# Shaping a nanobody against a Polarella glacialis ACB domain

The target is an ACB domain-containing protein from Polarella glacialis.

Target sequence: MAGLEERYQKAVAFVGAWDAGKTMPNDRKLLCYGFFKQAAVGDVDSDQPYAVQFEKRSKWDAWNAVKGMSKEDAMKNYIEELEKQIKDFDPQNSGF

Starting nanobody: QVQLVESGGGLVQAGGSLRLSCGASGTLANAFALGWYRQASGKQRELVASIIGPNVLNYADSVKGRFTISRDNAKNTVYLQMNSLKPEDTAVYYCKARFYEGGIFTEYWGQGTQVTVSS

Every structure and binding outcome here is a computed prediction, and nothing has been measured.

## The loops around the target's Leu30 and Ala62

The first step swaps the binder's Phe32 to Met and Ile52 to His (numbering runs sequentially along each chain). Phe32, in CDR1, rests against the target's Leu30, Leu31, Ala62 and Ala65, while Ile52, in CDR2, meets Phe35 and Val66. Applied to the starting design, our initial reference, the pair disfavors predicted binding. No reliable bound arrangement emerges. Losing the ring or putting a polar histidine against greasy residues could be responsible.

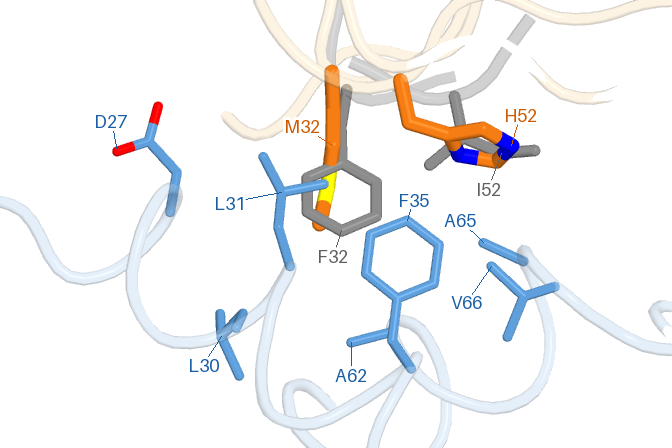
Phe32 to Met and Ile52 to His near the target's Leu30, Leu31, Phe35 and Val66, with old side chains gray, new ones orange and target residues blue. These views use one predicted model apiece and draw its polar contacts as dashes; the text follows the consensus of the predictions, so the two can differ.

Next comes Phe105 to Met in CDR3, where the ring lies against the target's Leu30, Ser58, Asp61 and Ala62. If this swap is introduced, the predicted verdict is a large improvement, and it becomes the reference. Methionine keeps Ser58 and Asp61. Elsewhere, the binder's Arg98 gains a hydrogen bond to the target's Asn64 and its Tyr100 reaches Ser58, though Phe32 loses Ala65. A slimmer, flexible side chain may let the loop settle better.

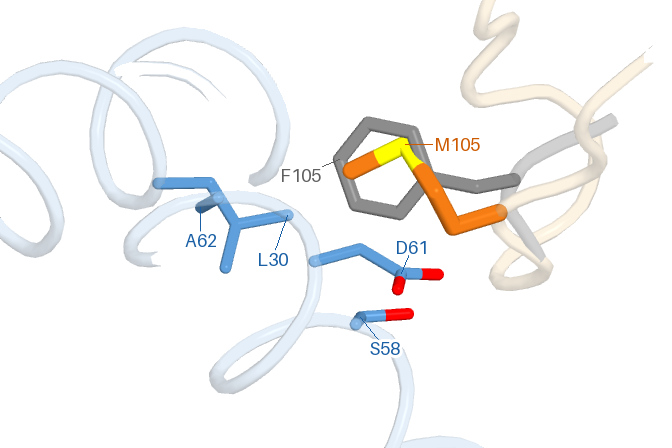
Phe105 to Met beside the target's Leu30, Ser58, Asp61 and Ala62.

Leu28 to Ile in CDR1 and Tyr59 to Ile in CDR2 change binder residues that have no lasting contact with the target. With both, the binder is predicted to grip better, so they join the reference. Neither isoleucine makes a lasting contact either, leaving the gain unexplained and the credit shared.

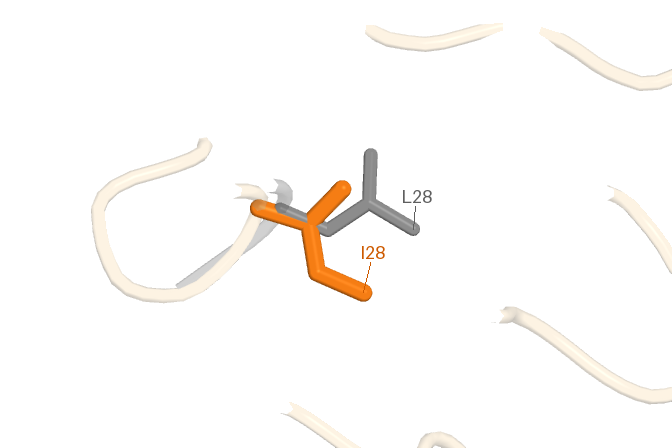
Leu28 to Ile, with no target residue close enough to draw.

In CDR3, Tyr100 to Leu is paired with Glu107 to Thr. The tyrosine covers the target's Asn26, Asp27, Leu30 and Ser58, and the glutamate sits near the similarly charged Asp61. This variant's predicted affinity is much lower than the reference's. Leucine misses Ser58, and threonine has no stable partner. Any relief from charge repulsion seems outweighed, perhaps by the loss of tyrosine's broad ring and reach.

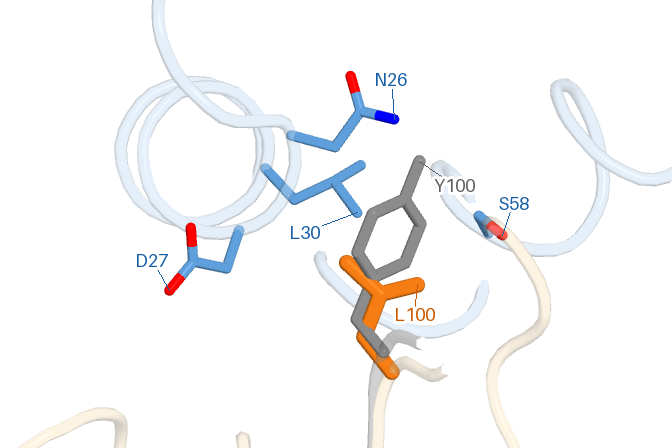
Tyr100 to Leu against the target's Asn26, Asp27, Leu30 and Ser58.

## The target's Lys67 loop and Leu31 patch

The next step combines Asn58 to Trp with Tyr100 to Val. The binder's Asn58, in CDR2, hydrogen-bonds to the backbone of the target's Lys67 and touches Met69, while Tyr100 spans its patch from Asn26 to Ser58. Applied to the reference, these swaps strongly disfavor modelled binding. The complex cannot be placed with confidence. Tryptophan may be too bulky for the backbone contact, valine may be too short, or both.

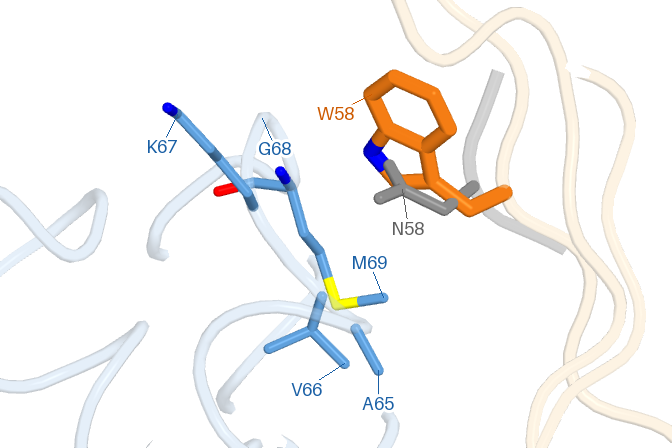
Asn58 to Trp beside the target's Val66, Lys67, Gly68 and Met69.

Phe32 to Val is tried alone, at the binder position that now touches the target's Leu30, Leu31 and Ala62. The computed verdict is a large impairment, with no dependable pose. Valine is hydrophobic, but probably too small to cover what the ring covers.

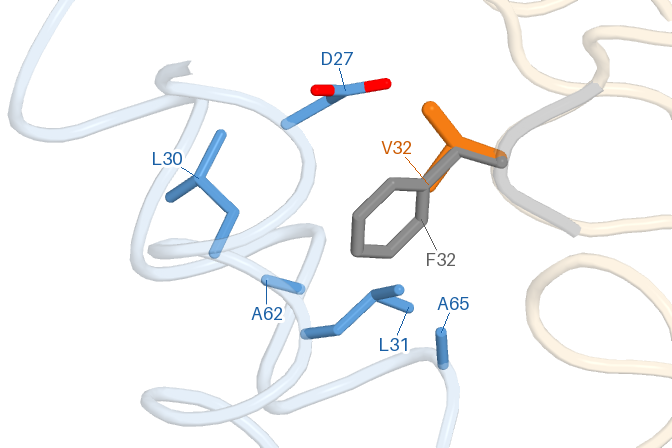
Phe32 to Val, laid onto the earlier pose, near the target's Leu30, Leu31 and Ala62.

Phe32 to Trp comes with Ile52 to Arg, changing the binder's contact with that same patch and its neighboring contact with the target's Val66. With these swaps, the predicted grip is far worse, and the binding geometry is left uncertain. The larger ring could crowd the patch, and arginine brings charge to a nonpolar spot, but their effects cannot be separated.

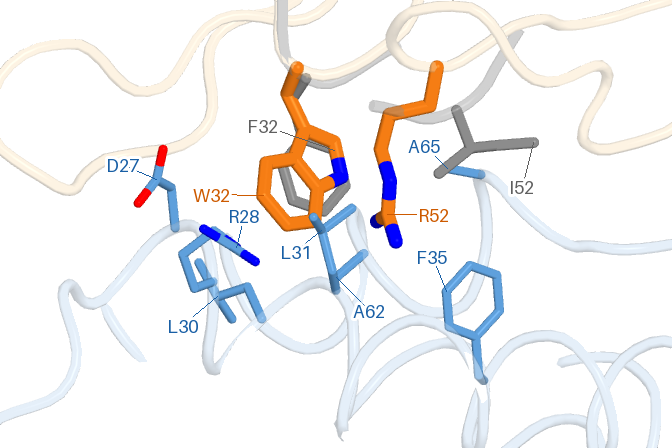
Phe32 to Trp and Ile52 to Arg, laid onto the earlier pose, near the target's Leu30, Leu31, Phe35 and Ala62.

## CDR3 along the target's Phe54 and Ser58

Here the binder takes Glu101 to Arg and Met105 back to Phe. Glu101 has no persistent partner, while Met105 in the current reference touches the target's Ser58, Asp61 and Ala62. Computed affinity is much lower. Arg101 finds no partner either. Phenylalanine regains Leu30, but the binder's Arg98 loses its hydrogen bond to Asn64. This fits the earlier preference for methionine, although the charge reversal may contribute.

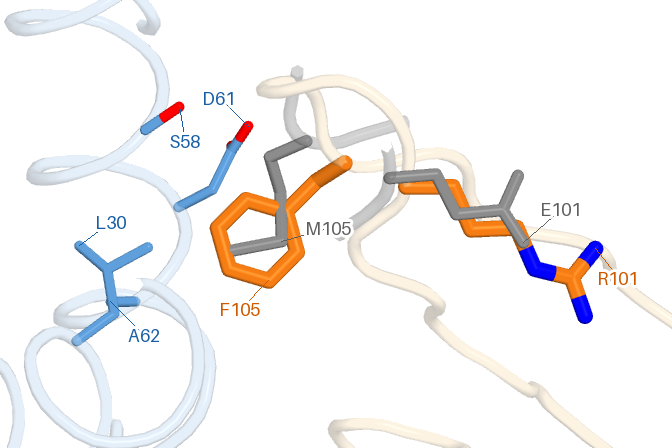
Met105 to Phe and Glu101 to Arg, with the target's Leu30, Ser58, Asp61 and Ala62.

Gly103 to Asn adds a side chain where the binder only grazes the target's Phe54 and Ser58. Applied to the reference, it strongly disfavors predicted binding, and no convincing complex forms. The loop may need glycine's backbone freedom, or there may simply be no room for a side chain.

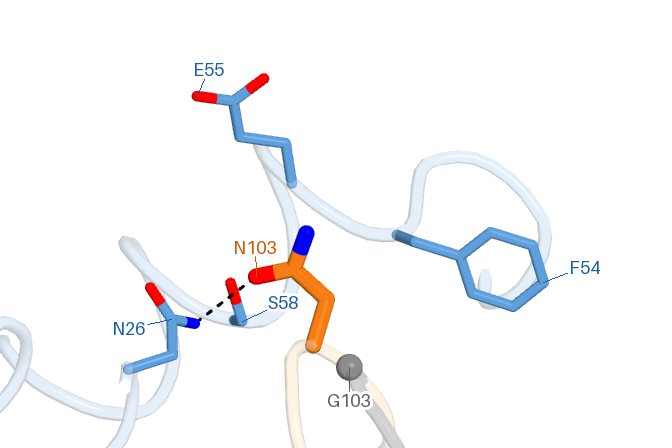
Gly103 to Asn near the target's Phe54, Glu55 and Ser58.

## Around the target's Ala62, Asn64 and Ala65

The next swaps are Phe32 to Tyr and Asn55 to Tyr. The binder's Phe32 sits on the target's Leu30, Leu31 and Ala62, and Asn55, in CDR2, just brushes Lys84. If both are introduced, the prediction is a large impairment. Tyr32 keeps the same partners and Tyr55 meets Phe35, but the hydrogen bond from the binder's Arg98 to Asn64 disappears. Burying a hydroxyl at position 32 may be costly, or Tyr55 may nudge the binder out of place.

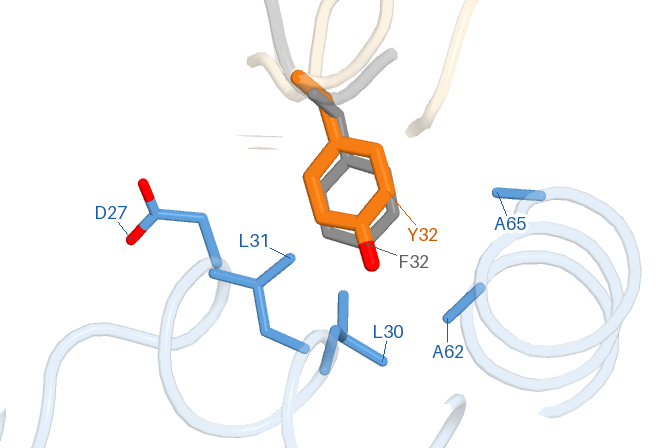
Phe32 to Tyr against the target's Leu30, Leu31 and Ala62.

Phe32 to Ile puts a branched side chain in place of the ring on the target's Leu30, Leu31 and Ala62. With it, the binder is expected to grip far worse, and no trustworthy pose appears. As with valine, greasiness alone seems unable to replace a flat ring.

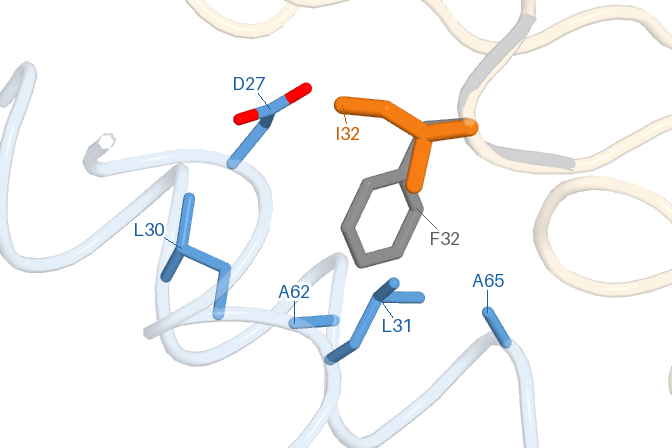
Phe32 to Ile, laid onto the earlier pose, near the target's Leu30, Leu31 and Ala62.

Arg98 to Tyr and Ile104 to Tyr both fall in CDR3. The arginine forms a salt bridge with the target's Asp61, hydrogen-bonds to that residue's backbone and to Asn64, and leans on Ala65. Ile104 rests on Phe54. The variant's predicted affinity is much lower than the reference's. Tyr98 still touches Asp61 and Ala65 and bonds to Asn64, but loses the polar links to Asp61, while Tyr104 only skims Phe54 and Ser58. Either rigid ring may fit poorly.

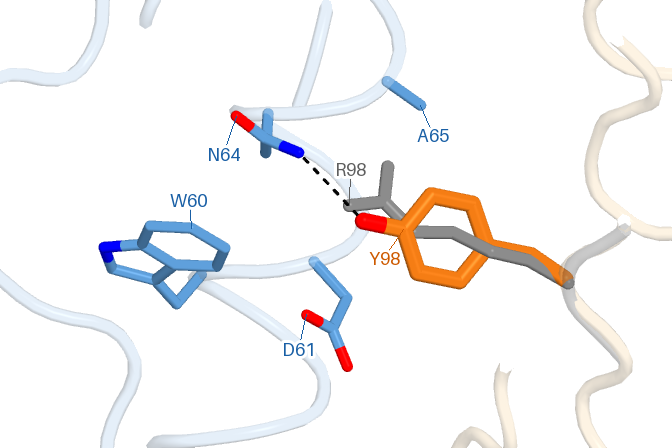
Arg98 to Tyr beside the target's Trp60, Asp61, Asn64 and Ala65.

Asn58 to Phe replaces the binder residue that bonds to the target's Lys67 backbone and touches Met69. This swap strongly disfavors modelled binding, leaving no well-defined complex. Phenylalanine cannot make that hydrogen bond. Taken with the tryptophan variant, this suggests the site suits a small polar group better than a ring.

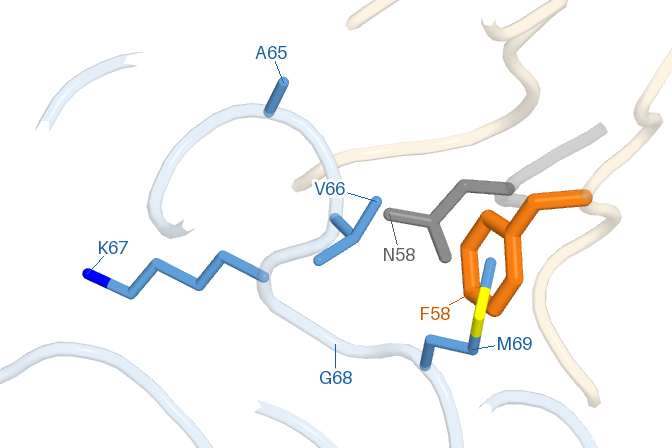
Asn58 to Phe beside the target's Val66, Lys67 and Met69.

Phe32 to Arg brings a positive charge to the binder's contact with the target's Leu30, Leu31 and Ala62. The predicted verdict is a large impairment. The binder adopts a different pose, with Arg32 hydrogen-bonding to the target's Lys67 backbone. The nonpolar patch probably offers the charge too little compensation.

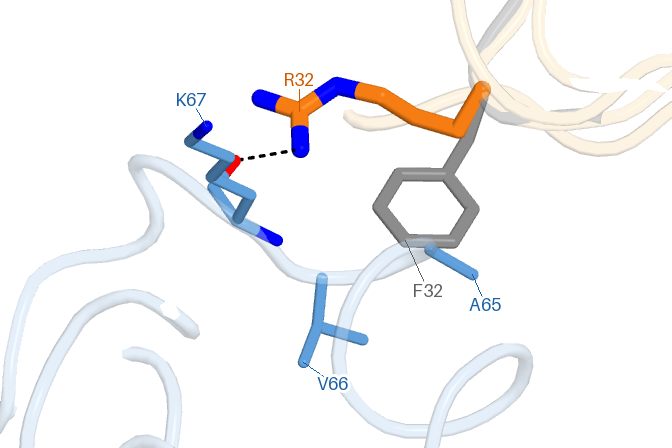
Phe32 to Arg, with the old binder laid onto the new pose, near the target's Ala65, Val66 and Lys67.

Arg98 to Leu changes the binder residue that holds the salt bridge to the target's Asp61, bonds to Asn64 and touches Ala65. With this swap, the binder is predicted to grip better, and it becomes the reference. Leucine merely rests against Asp61. However, the binder's Ser50 and Asn58 now hydrogen-bond to the Ala65 backbone, and Ile52 gains contact with Ala65. A side chain more compact than arginine or tyrosine may let CDR2 close in, outweighing the lost salt bridge.

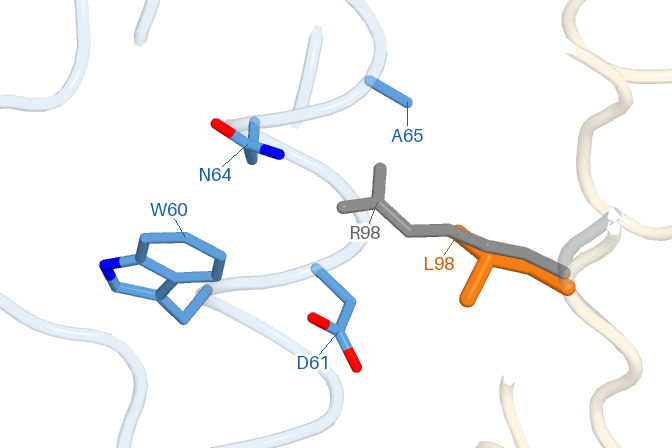
Arg98 to Leu beside the target's Trp60, Asp61, Asn64 and Ala65.

Phe32 to Leu is paired with Asn55 to Leu. Before the swaps, the binder's ring covers the target's Leu30, Leu31 and Ala62, and the asparagine grazes Lys84. Computed affinity is much lower than the new reference's. Leu32 touches Asp27 and Leu31 but loses Leu30 and Ala62, and Leu55 holds no contact. Poorer coverage of the patch is a plausible cause, though position 55 may share the blame.

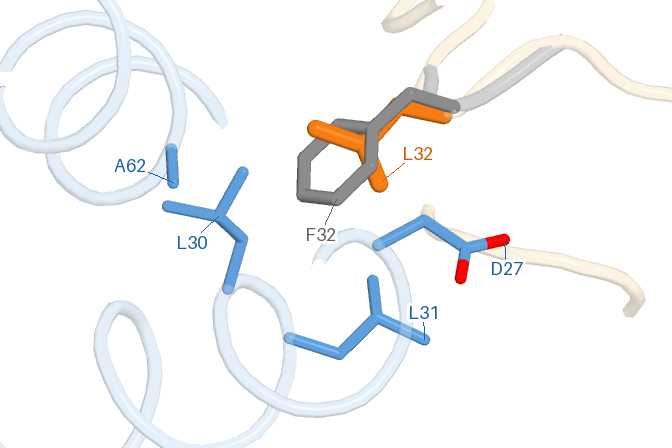
Phe32 to Leu near the target's Asp27, Leu30, Leu31 and Ala62.

Ala33 to Asn in CDR1 and Lys96 to Ala at the base of CDR3 alter binder residues that lightly touch the target's Ala65 and Asn64, respectively. Applied to the reference, they strongly disfavor predicted binding. Asn33 presses on Ala65, and Ala96 has no steady partner. The binder's Ser50 and Asn58 lose their bonds to the Ala65 backbone, and Asn58 leaves Val66. The larger residue at 33 may wedge the surfaces apart, though the lost lysine could also matter.

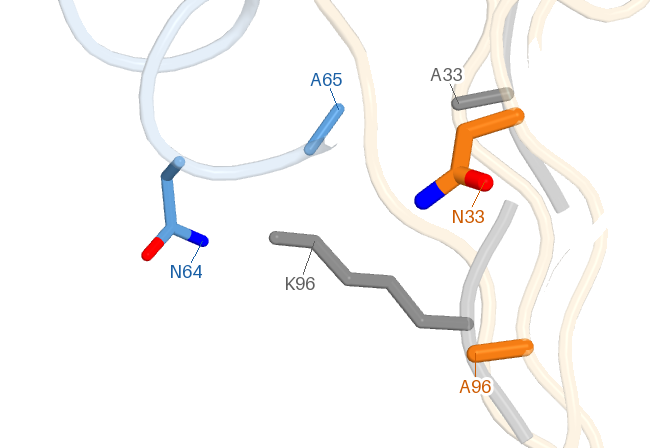
Ala33 to Asn and Lys96 to Ala beside the target's Asn64 and Ala65.

In CDR2, Ile52 to Leu comes with Leu57 to Gly. The isoleucine lies against the target's Ala65 and Val66, and Leu57 is in faint contact with Met69. If both are introduced, the computed verdict is an impairment, so the reference stays. Both positions keep their partners, and the binder's Phe32 adds the target's Asp27. The contacts do not explain the drop, though glycine might loosen the loop.

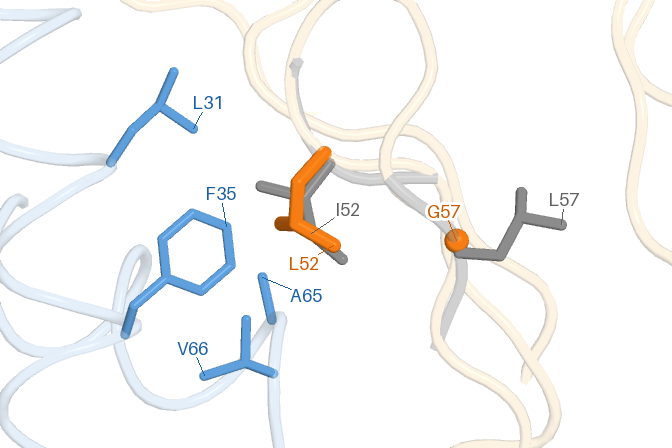
Ile52 to Leu and Leu57 to Gly, with the target's Leu31, Phe35, Ala65 and Val66.

## The whole interface

The best design carries Leu28 to Ile, Tyr59 to Ile, Arg98 to Leu and Phe105 to Met. It is predicted to bind far better than the start, with a confidently modelled interface.

Final nanobody: QVQLVESGGGLVQAGGSLRLSCGASGTIANAFALGWYRQASGKQRELVASIIGPNVLNIADSVKGRFTISRDNAKNTVYLQMNSLKPEDTAVYYCKALFYEGGIMTEYWGQGTQVTVSS

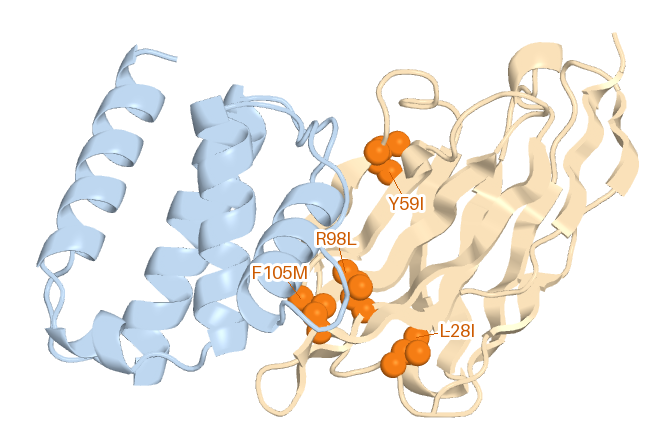
The whole final complex, with the target pale blue, the binder pale orange and side chains that differ from the start as orange spheres.

The predictions favor phenylalanine at binder position 32, over the target's Leu30, Leu31 and Ala62, since every variant replacing it fares worse. In CDR2, they favor small polar Ser50 and Asn58 bonding to the target's Ala65 backbone, with Asn58 also reaching Lys67. Hydrophobic Ile52 covers the target's Ala65 and Val66, and Val56, never varied, meets Phe35 and Asn77.

In CDR3, they favor compact Leu98 and flexible Met105 against the target's Asp61, with glycine at 103. Tyr100 spreads over the target's Asn26, Asp27, Leu30 and Ser58, Ile104 rests on Phe54, and Glu107 bonds to Gln48 and pairs with Arg57, although these were only changed alongside other swaps.

The predictions argue against charge or small branched side chains at binder position 32, rings at 58 and 105, and, less certainly, extra bulk at 33. They favor a close fit along the target's Ala65 backbone, even at the cost of a salt bridge.